# Fitting an antibody to the lamin A/C tail domain

Our target was the lamin tail domain of human prelamin-A/C: SSFSQHARTSGRVAVEEVDEEGKFVRLRNKSNEDQSMGNWQIKRQNGDDPLLTYRFPPKFTLKAGQVVTIWAAGAGATHSPPTDLVWKAQNTWGCGNSLRTALINSTGEEVAMRKLVR

Our starting binder was this antibody Fv: VH: QVELVQSGAEVKKPGESLKISCKGSGYNFTQGNIGWVRQAPGKGLEWMGIILPEYDAIRYSPSFQGQVTISADKSISTAYLQWSSLKASDTAMYYCATGTYFVDGLVYWGQGTLVTVSS VL: DIALTQPASVSGSPGQSITISCTGTSSDAGDFDFVSWYQQHPGKAPKLMIYDVSDRPSGVSNRFSGSKSGNTASLTISGLQAEDEADYYCSSSLFGQNKYVFGGGTKLTVL

Backbone model:
Amino acid sequence: SSFSQHARTSGRVAVEEVDEEGKFVRLRNKSNEDQSMGNWQIKRQNGDDPLLTYRFPPKFTLKAGQVVTIWAAGAGATHSPPTDLVWKAQNTWGCGNSLRTALINSTGEEVAMRKLVR
Amino acid sequence: QVELVQSGAEVKKPGESLKISCKGSGYNFTQGNIGWVRQAPGKGLEWMGIILPEYDAIRYSPSFQGQVTISADKSISTAYLQWSSLKASDTAMYYCATGTYFVDGLVYWGQGTLVTVSS
Amino acid sequence: DIALTQPASVSGSPGQSITISCTGTSSDAGDFDFVSWYQQHPGKAPKLMIYDVSDRPSGVSNRFSGSKSGNTASLTISGLQAEDEADYYCSSSLFGQNKYVFGGGTKLTVL
């Protein structure tokens, strides 16, 4: 299970970690300023599988330096904003040999991504 | 299954307006992106701009900013490219295209709309 | 802002390998991270052959491969076949901007 990883970030928030077994996606605000993320999205493409889209709640802020983990429903995590959000409609983020995770702001710009390839 | 069908060829005179269309099917149009690409006769591909219907957002190439208008009607899954006053130099093939969520890939292309502008 | 330069033409014989280059001119090191390649036969819409520098869409032959070193991306076609004769365009997607730039195109002739 040795993935190569490639990541880019253009704004305050990075995709810090993507779980290889599809349990979660973890974001970090790497800046010294809070980031309002209401209705932002995480889009996930696993190979040729259908695109997955998670939408943040309408009012969500990721404070400077902080982390949020977005859990798939099947991971068994407890929904505990602001640190842990559970995506109840989606059992898994999925697995595979090519996993692309993108953070999309409210105007549709990809502001961070992480790609895992093996 | 994804299909982009463009409106038919146009023969126009300089100064006339024109609006051409690109109807998408086989995918969620609102969550997709539609780009427009121009190819003048015997020339290469030129990216003109893109519309992101989910976000009501439009991005133009600097070369085409102010020269054309890109729009969409989500209720009929159709994107548009439009000129208020055509020039002879607008003679070209115009393609619409959409991608998967790969950022840089335009996987599905329309058949093209040939626009000829001459007196 | 990035401009992409390709040779105007390349040629090869059936069975050979050929490489088409695409060189980006940019002030920032990261502007050339996402490169795609398109094939266009006369009278046809372009077809995506390579995305993300080296990835192939489903249905594209593994004879097509992509790579990048610094500001130069390369499309390599191995086992050249007559049907590979076409125009080839590189494209760069500027991260976070939903914008594309195309290279000028390369005419591949199979002799």
């Amino acid at each position: 299970s040795s993935f190569s990883q490639h990541a880019r970030t253009s704004g305050r928030v990075a995709v810090e970690e993507v779980d290889e077994e599809g349990k979660f996606v973890r974001l970090r605000n790497k800046s010294n300023e809070d980031q309002s993320m209401g209705n932002w999205q995480i889009k996930r493409q696993n190979g040729d599988d259908p695109l997955l889209t998670y939408r943040f709640p309408p009012k969500f802020t990721l404070k400077a330096g902080q982390v949020v983990t977005i859990w798939a429903a099947g991971a068994g995590a407890t929904h505990s904003p602001p640190t842990d959000l559970v995506w109840k409609a989606q059992n898994t983020w999925g697995c595979g040999n090519s996993l692309r995770t993108a953070l999309i702001n409210s105007t549709g710009e990809e502001v961070a991504m992480r790609k895992l390839v093996r | 299954q994804v299909e982009l069908v463009q409106s038919g060829a146009e023969v126009k005179k300089p100064g006339e307006s024109l609006k051409i269309s690109c109807k998408g099917s086989g995918y969620n149009f609102t969550q997709g992106n539609i780009g427009w690409v121009r190819q003048a006769p015997g020339k290469g591909l030129e990216w003109m701009g893109i519309i992101l219907p989910e976000y009501d957002a439009i991005r133009y190439s600097p070369s085409f900013q102010g020269q054309v208008t890109i729009s969409a009607d989500k209720s009929i899954s159709t994107a548009y490219l439009q000129w208020s006053s055509l020039k002879a130099s607008d003679t070209a093939m115009y393609y619409c295209a959409t991608g998967t969520y790969f950022v840089d890939g335009l996987v599905y292309w329309g058949q093209g709309t040939l626009v000829t502008v001459s007196s | 802002d990035i401009a992409l330069t390709q040779p105007a033409s390349v040629s090869g014989s059936p069975g050979q390998s050929i490489t088409i280059s695409c060189t980006g001119t940019s002030s920032d090191a990261g502007d050339f991270d996402f490169v795609s390649w398109y094939q266009q036969h006369p009278g046809k819409a372009p077809k995506l052959m390579i995305y993300d520098v080296s990835d192939r869409p489903s249905g594209v032959s593994n004879r097509f491969s992509g790579s990048k070193s610094g500001n130069t991306a390369s499309l390599t076609i191995s086992g050249l076949q007559a049907e590979d004769e076409a125009d080839y365009y590189c494209s760069s997607s500027l991260f976070g901007q939903n914008k594309y730039v195309f290279g000028g195109g390369t005419k591949l002739t199979v002799l």

The site lay across the target's strands and loops, with hydrophobic Leu51, Ile104 and Met113 among basic Arg8, Lys43, Arg55 and Lys115. Numbering is sequential along each chain, and any residue not marked heavy-chain or light-chain belongs to the target.

Each round was compared with the parent, the best design up to that point. All structures and outcomes here came from a computational model and, though plausible, were never measured.

## Round 1

We began with heavy-chain Ala57Val in CDR-H2 and light-chain Gly30Glu in CDR-L1. The alanine grazed Thr107, and the glycine's backbone hydrogen-bonded to Arg8. The pair brought a slight predicted gain and became the parent. Valine rested against Thr107, while glutamate held no lasting contact. Better packing may have helped, but neither substitution was tested alone.

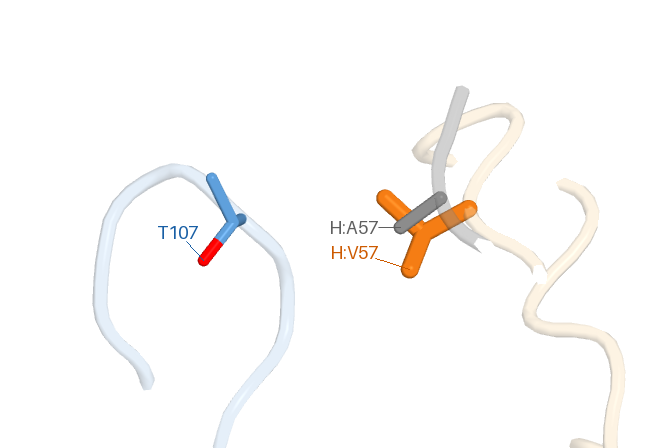
Heavy-chain Ala57Val beside Thr107, with the old side chain gray, the new one orange and the target blue. Here and below, any dashes link polar atoms that lie close in one sampled model; the discussion ignores those that don't recur across predictions.

## Round 2

Heavy-chain Gln31Asp changed a CDR-H1 residue that touched Leu51 and hydrogen-bonded to Thr53 and, through its backbone, Lys43. Computed binding went down, so the parent stayed. Aspartate kept none of these contacts, perhaps because it was too short.

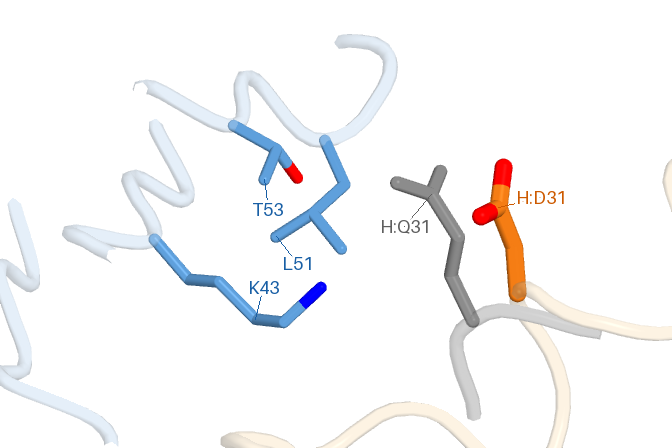
Heavy-chain Gln31Asp with Lys43, Leu51 and Thr53.

## Round 3

Light-chain Tyr51Asp replaced a framework tyrosine that only brushed Lys115. It was predicted to be damaging and was dropped. Aspartate found no steady partner, and heavy-chain contacts shifted, suggesting that the ring had supported the binding loops.

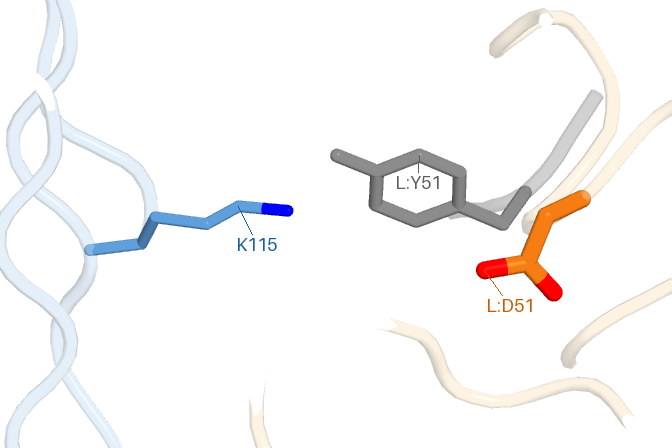
Light-chain Tyr51Asp near Lys115.

## Round 4

In CDR-L3, light-chain Asn98Leu replaced a side chain hydrogen-bonded to the Gly108 backbone. This was predicted to be tolerated, though the parent was kept. Leucine made no stable contact, so that bond appeared dispensable.

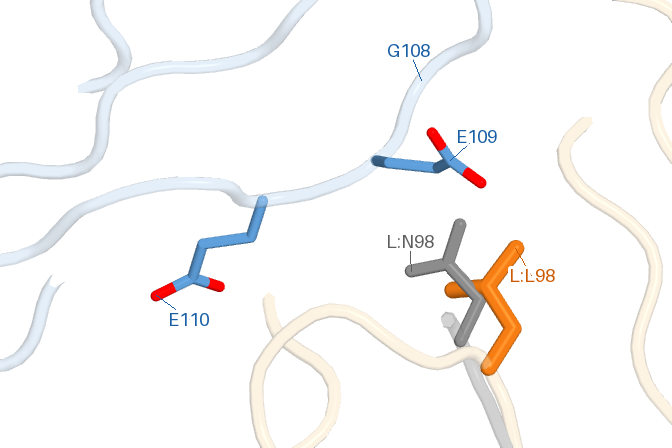
Light-chain Asn98Leu with Gly108, Glu109 and Glu110.

## Round 5

Next came heavy-chain Tyr101Leu in CDR-H3, with light-chain Asn98Thr. The tyrosine lay against Leu51, and the asparagine bonded to Gly108. The modelled interface deteriorated, and neither was retained. Leucine touched Lys43, threonine had no steady partner, and heavy-chain Gln31 lost its contacts. This round alone could not apportion the loss.

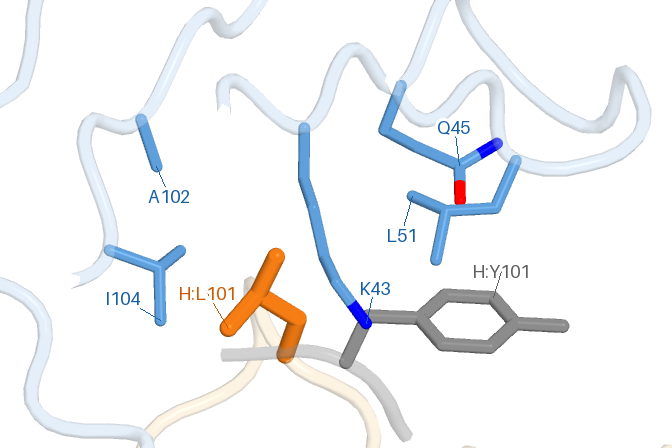
Heavy-chain Tyr101Leu among Lys43, Gln45, Leu51, Ala102 and Ile104.

## Round 6

Heavy-chain Phe102Asn was paired with light-chain Glu30Asp. The CDR-H3 phenylalanine covered Gln45, Arg100 and Ala102; the glutamate was unengaged. A predicted loss left the parent in place. Asparagine kept Gln45 and hydrogen-bonded to the Gly47 backbone, while aspartate skimmed Arg8. Possibly the new bond did not repay the lost packing, although either substitution could have been responsible.

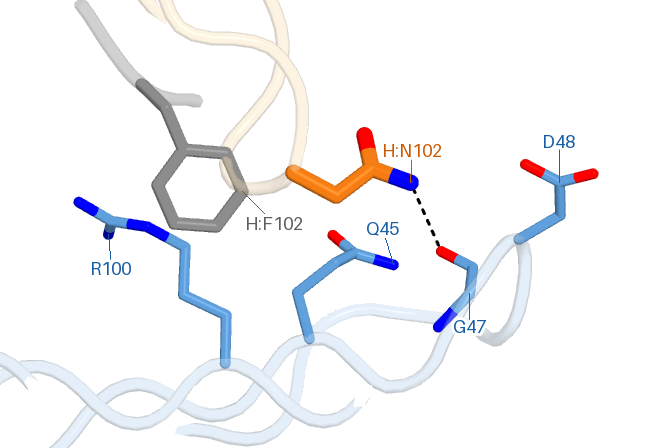
Heavy-chain Phe102Asn near Gln45, Gly47 and Arg100, with the old binder overlaid on the new pose.

## Round 7

Heavy-chain Tyr55Phe came with light-chain Asn98Ser. The CDR-H2 tyrosine hydrogen-bonded to Gln41 and lay over Thr107 and Gly108, the asparagine's partner. Computed binding held level, and the parent remained. Phenylalanine gave up the hydrogen bond but reached Ile104, while serine lost Gly108. Gains and losses may have cancelled.

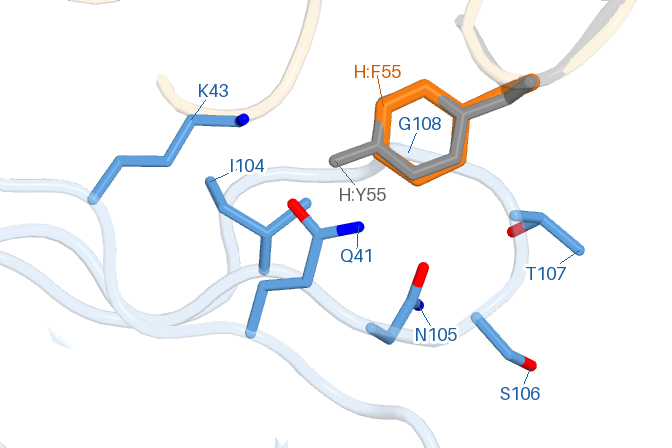
Heavy-chain Tyr55Phe with Gln41, Ile104, Thr107 and Gly108.

## Round 8

Light-chain Asp33Trp exchanged a CDR-L1 residue salt-bridged to Arg8. The modelled interface fared about the same, and the substitution was not adopted. Tryptophan leaned on Thr9 and bonded to Arg8 through its backbone, perhaps offsetting the lost salt bridge and reduced packing by light-chain Phe95.

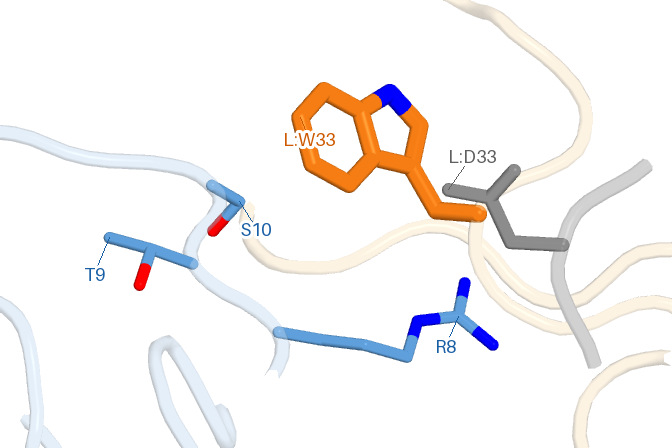
Light-chain Asp33Trp with Arg8, Thr9 and Ser10.

## Round 9

Heavy-chain Asn28Thr altered a CDR-H1 position with no regular target contact. Computed binding fell, so asparagine stayed. Threonine made no contact either, leaving no direct explanation, although nearby heavy-chain Gln31 disengaged.

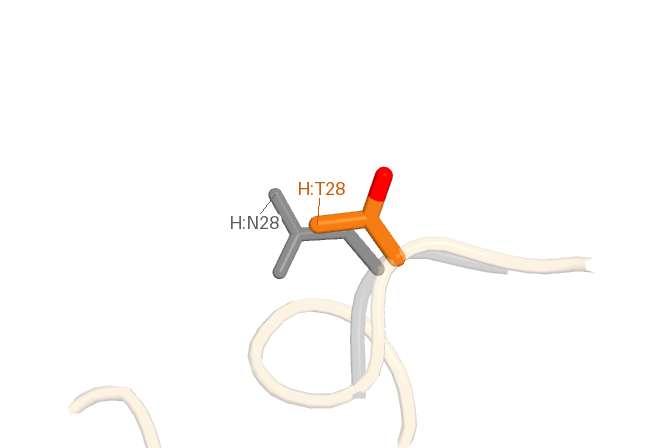
Heavy-chain Asn28Thr, with the old binder overlaid on the new pose and no target residue close enough to draw.

## Round 10

Heavy-chain Tyr101Val was combined with light-chain Phe95Asp. The tyrosine touched Leu51, while the CDR-L3 phenylalanine spanned Arg8 to Ser10 and Glu110 to Met113. The predicted loss was large, and both were discarded. The antibody could no longer be placed reliably, so new contacts were unknown. Replacing a well-packed ring with a charge was a plausible cause, but valine may have contributed.

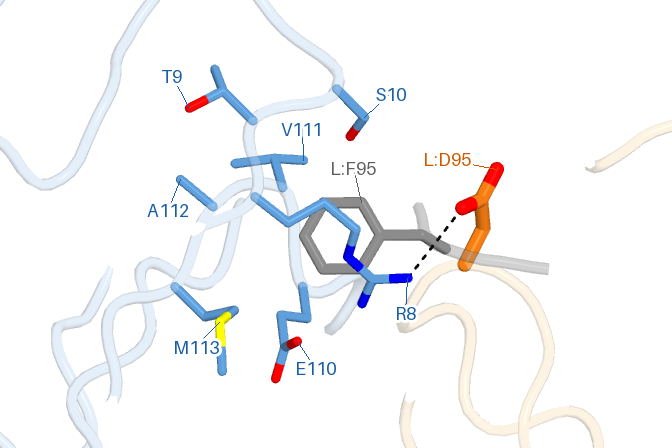
Light-chain Phe95Asp with Arg8 to Ser10 and Glu110 to Met113.

## Round 11

Heavy-chain Tyr101Leu and heavy-chain Phe102Gln replaced neighbouring rings, the first on Leu51 and the second on Gln45, Arg100 and Ala102. The modelled interface improved, giving us a new parent.

Leucine nestled among Lys43, Arg44, Gln45, Leu51, Arg100 and Ala102, its backbone bonding to Arg100. Glutamine hydrogen-bonded with Gln45, Ser98 and Lys115, although the light-chain salt bridges to Lys115 were lost. Since the same leucine belonged to an unfavourable pair in round 5, its fit may have depended on the flexible, polar neighbour.

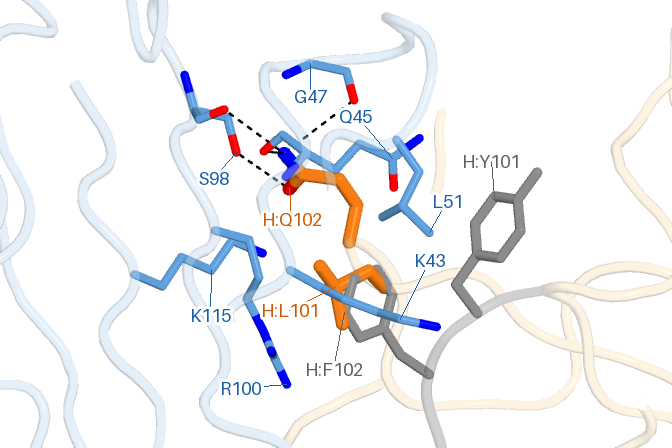
Heavy-chain Tyr101Leu and Phe102Gln near Lys43, Gln45, Ser98 and Arg100, with the old binder overlaid on the new pose.

## Round 12

Light-chain Tyr51Gln revisited the framework tyrosine at the edge of Lys115. The result was a predicted loss, and tyrosine stayed. Glutamine held no contact, and heavy-chain Leu101 lost its packing against Lys43, Arg44 and Gln45. As in round 3, the ring seemed to act indirectly.

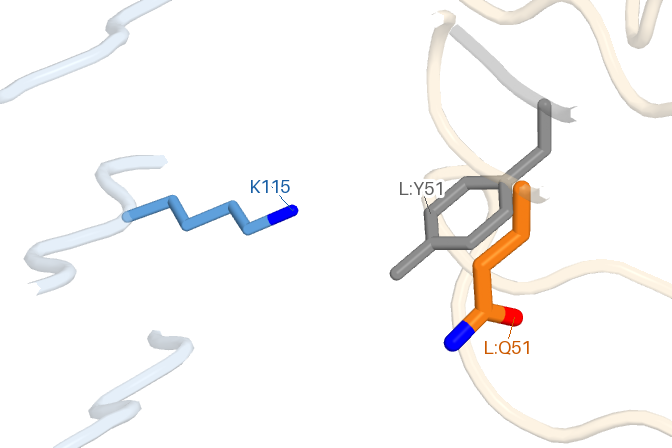
Light-chain Tyr51Gln near Lys115.

## Round 13

Light-chain Asn98Thr now came alone, where asparagine only grazed Gly108. It was predicted to be damaging and was set aside. Threonine met Glu109, but light-chain Phe95 slipped from Arg8 and Ser10. Given that leucine had been tolerated here, branching close to the backbone may have disturbed the loop.

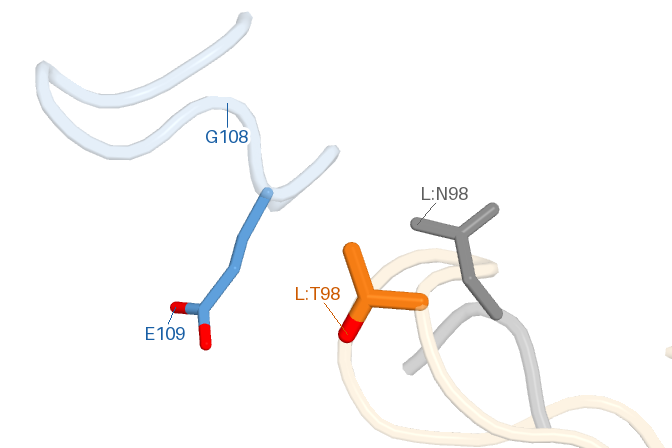
Light-chain Asn98Thr with Gly108 and Glu109.

## Round 14

Heavy-chain Tyr55Phe removed a hydroxyl from a residue now hydrogen-bonded to both Gln41 and Lys43. Computed binding went up slightly, and this became the parent. The ring kept Gln41, Ile104, Thr107 and Gly108 and added Ser106, while heavy-chain Glu54 gained a salt bridge to Arg55. Packing apparently mattered more here than the hydroxyl.

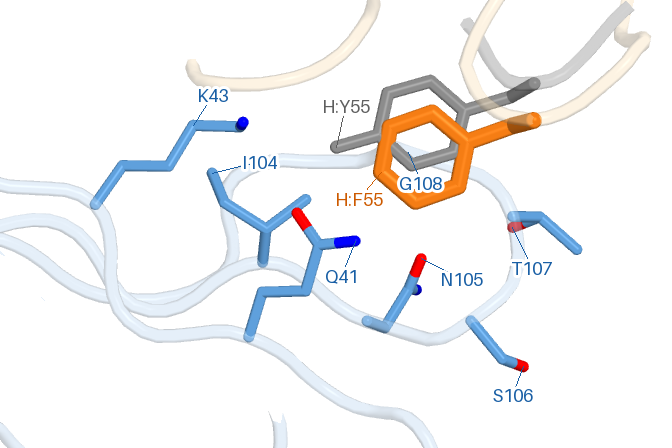
Heavy-chain Tyr55Phe with Gln41, Lys43 and Ile104 to Gly108.

## Round 15

Heavy-chain Phe55Tyr put the hydroxyl back on that ring, alongside light-chain Gln97Ser at an unengaged CDR-L3 position. The modelled interface deteriorated, so the parent stood. Tyrosine regained its hydrogen bonds but lost Ser106, the Arg55 salt bridge disappeared, and serine found no partner. This agreed with round 14, though a cost from serine could not be excluded.

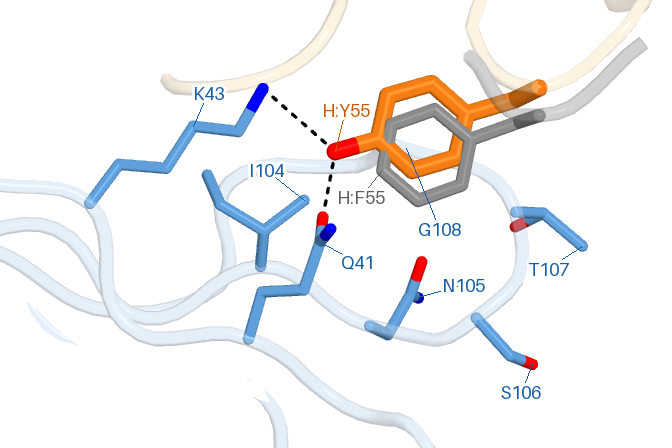
Heavy-chain Phe55Tyr with Gln41, Lys43 and Ile104 to Gly108.

## Round 16

Light-chain Ser93Lys lengthened a CDR-L3 residue that had no steady contact. It was predicted to be advantageous and was carried forward. Lysine formed a salt bridge with Glu110, which probably outweighed its closeness to positively charged Arg100.

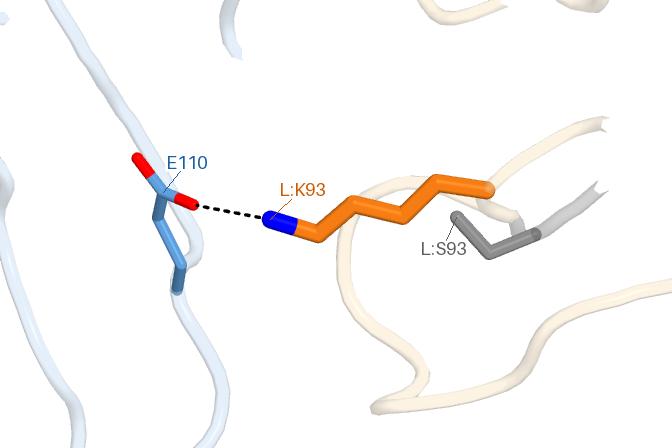
Light-chain Ser93Lys beside Glu110.

## Round 17

Light-chain Glu30Arg reversed the charge of a residue that by now met Arg8 through packing, a backbone hydrogen bond and a salt bridge. Computed binding hardly moved, and glutamate stayed. Arginine preserved the packing and backbone bond despite facing a like charge, suggesting that charge mattered little here.

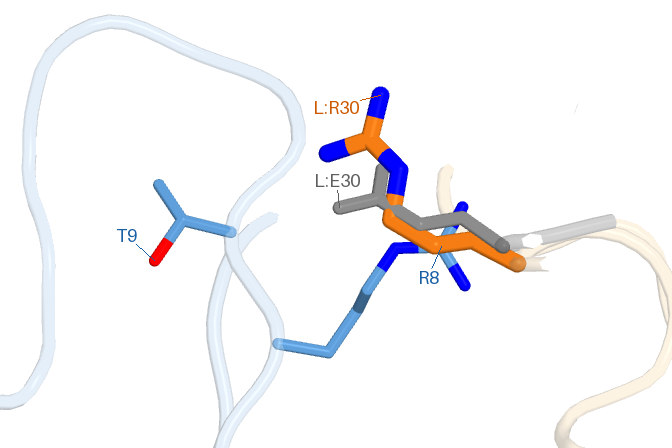
Light-chain Glu30Arg with Arg8 and Thr9.

## Round 18

Heavy-chain Phe55His accompanied light-chain Asn98Ser. The phenylalanine lay against Gln41, Ile104 and Ser106 to Gly108; the asparagine bonded to the Gly108 backbone. The pair was predicted to be tolerated but did not displace the parent. Histidine kept Thr107 and Gly108 and hydrogen-bonded to Gln41, while serine bonded to Glu109. These polar contacts may have compensated for reduced packing.

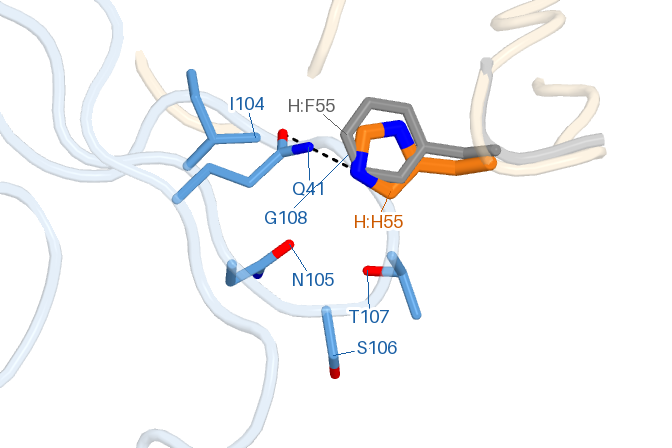
Heavy-chain Phe55His with Gln41 and Ile104 to Gly108.

## What this target wants from a binder

The best design came from round 16, with a large predicted gain over the start: VH: QVELVQSGAEVKKPGESLKISCKGSGYNFTQGNIGWVRQAPGKGLEWMGIILPEFDVIRYSPSFQGQVTISADKSISTAYLQWSSLKASDTAMYYCATGTLQVDGLVYWGQGTLVTVSS VL: DIALTQPASVSGSPGQSITISCTGTSSDAEDFDFVSWYQQHPGKAPKLMIYDVSDRPSGVSNRFSGSKSGNTASLTISGLQAEDEADYYCSSKLFGQNKYVFGGGTKLTVL

It carried the heavy-chain substitutions Tyr55Phe, Ala57Val, Tyr101Leu and Phe102Gln, and the light-chain substitutions Gly30Glu and Ser93Lys.

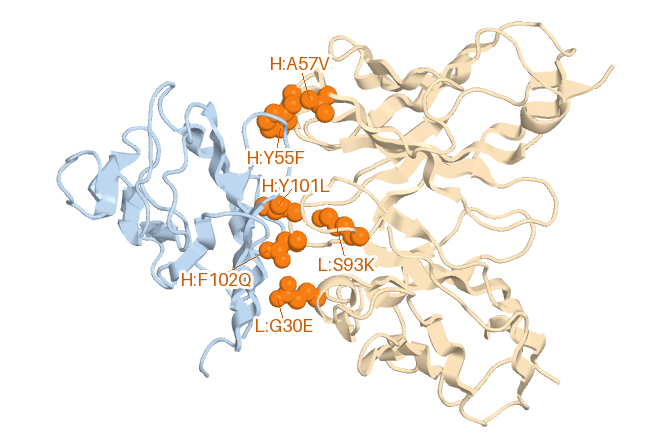
The final complex, with the target pale blue, the binder pale orange and side chains that differ from the start as orange spheres.

In CDR-H3, the predictions favored a pairing: aliphatic heavy-chain Leu101 packed near Leu51 and Ala102, and polar heavy-chain Gln102 bonded to Gln45 and Ser98. Over Ile104 and its adjoining loop, they slightly preferred phenylalanine to tyrosine at heavy-chain 55, with heavy-chain Val57 alongside. Another aromatic, light-chain Phe95, covered the stretches around Thr9 and Met113.

The favored design also complemented the target's charges. Heavy-chain Glu54 faced Lys43 and Arg55, light-chain Asp52 and light-chain Asp55 faced Lys115, and light-chain Lys93 reached Glu110. Individual salt bridges to Arg8 appeared optional.

Finally, the predictions argued against aspartate at heavy-chain 31, threonine at heavy-chain 28 or light-chain 98, and smaller polar replacements for light-chain Tyr51. Less certainly, because they came only in pairs, they disfavored asparagine at heavy-chain 102, valine at heavy-chain 101 and aspartate at light-chain 95.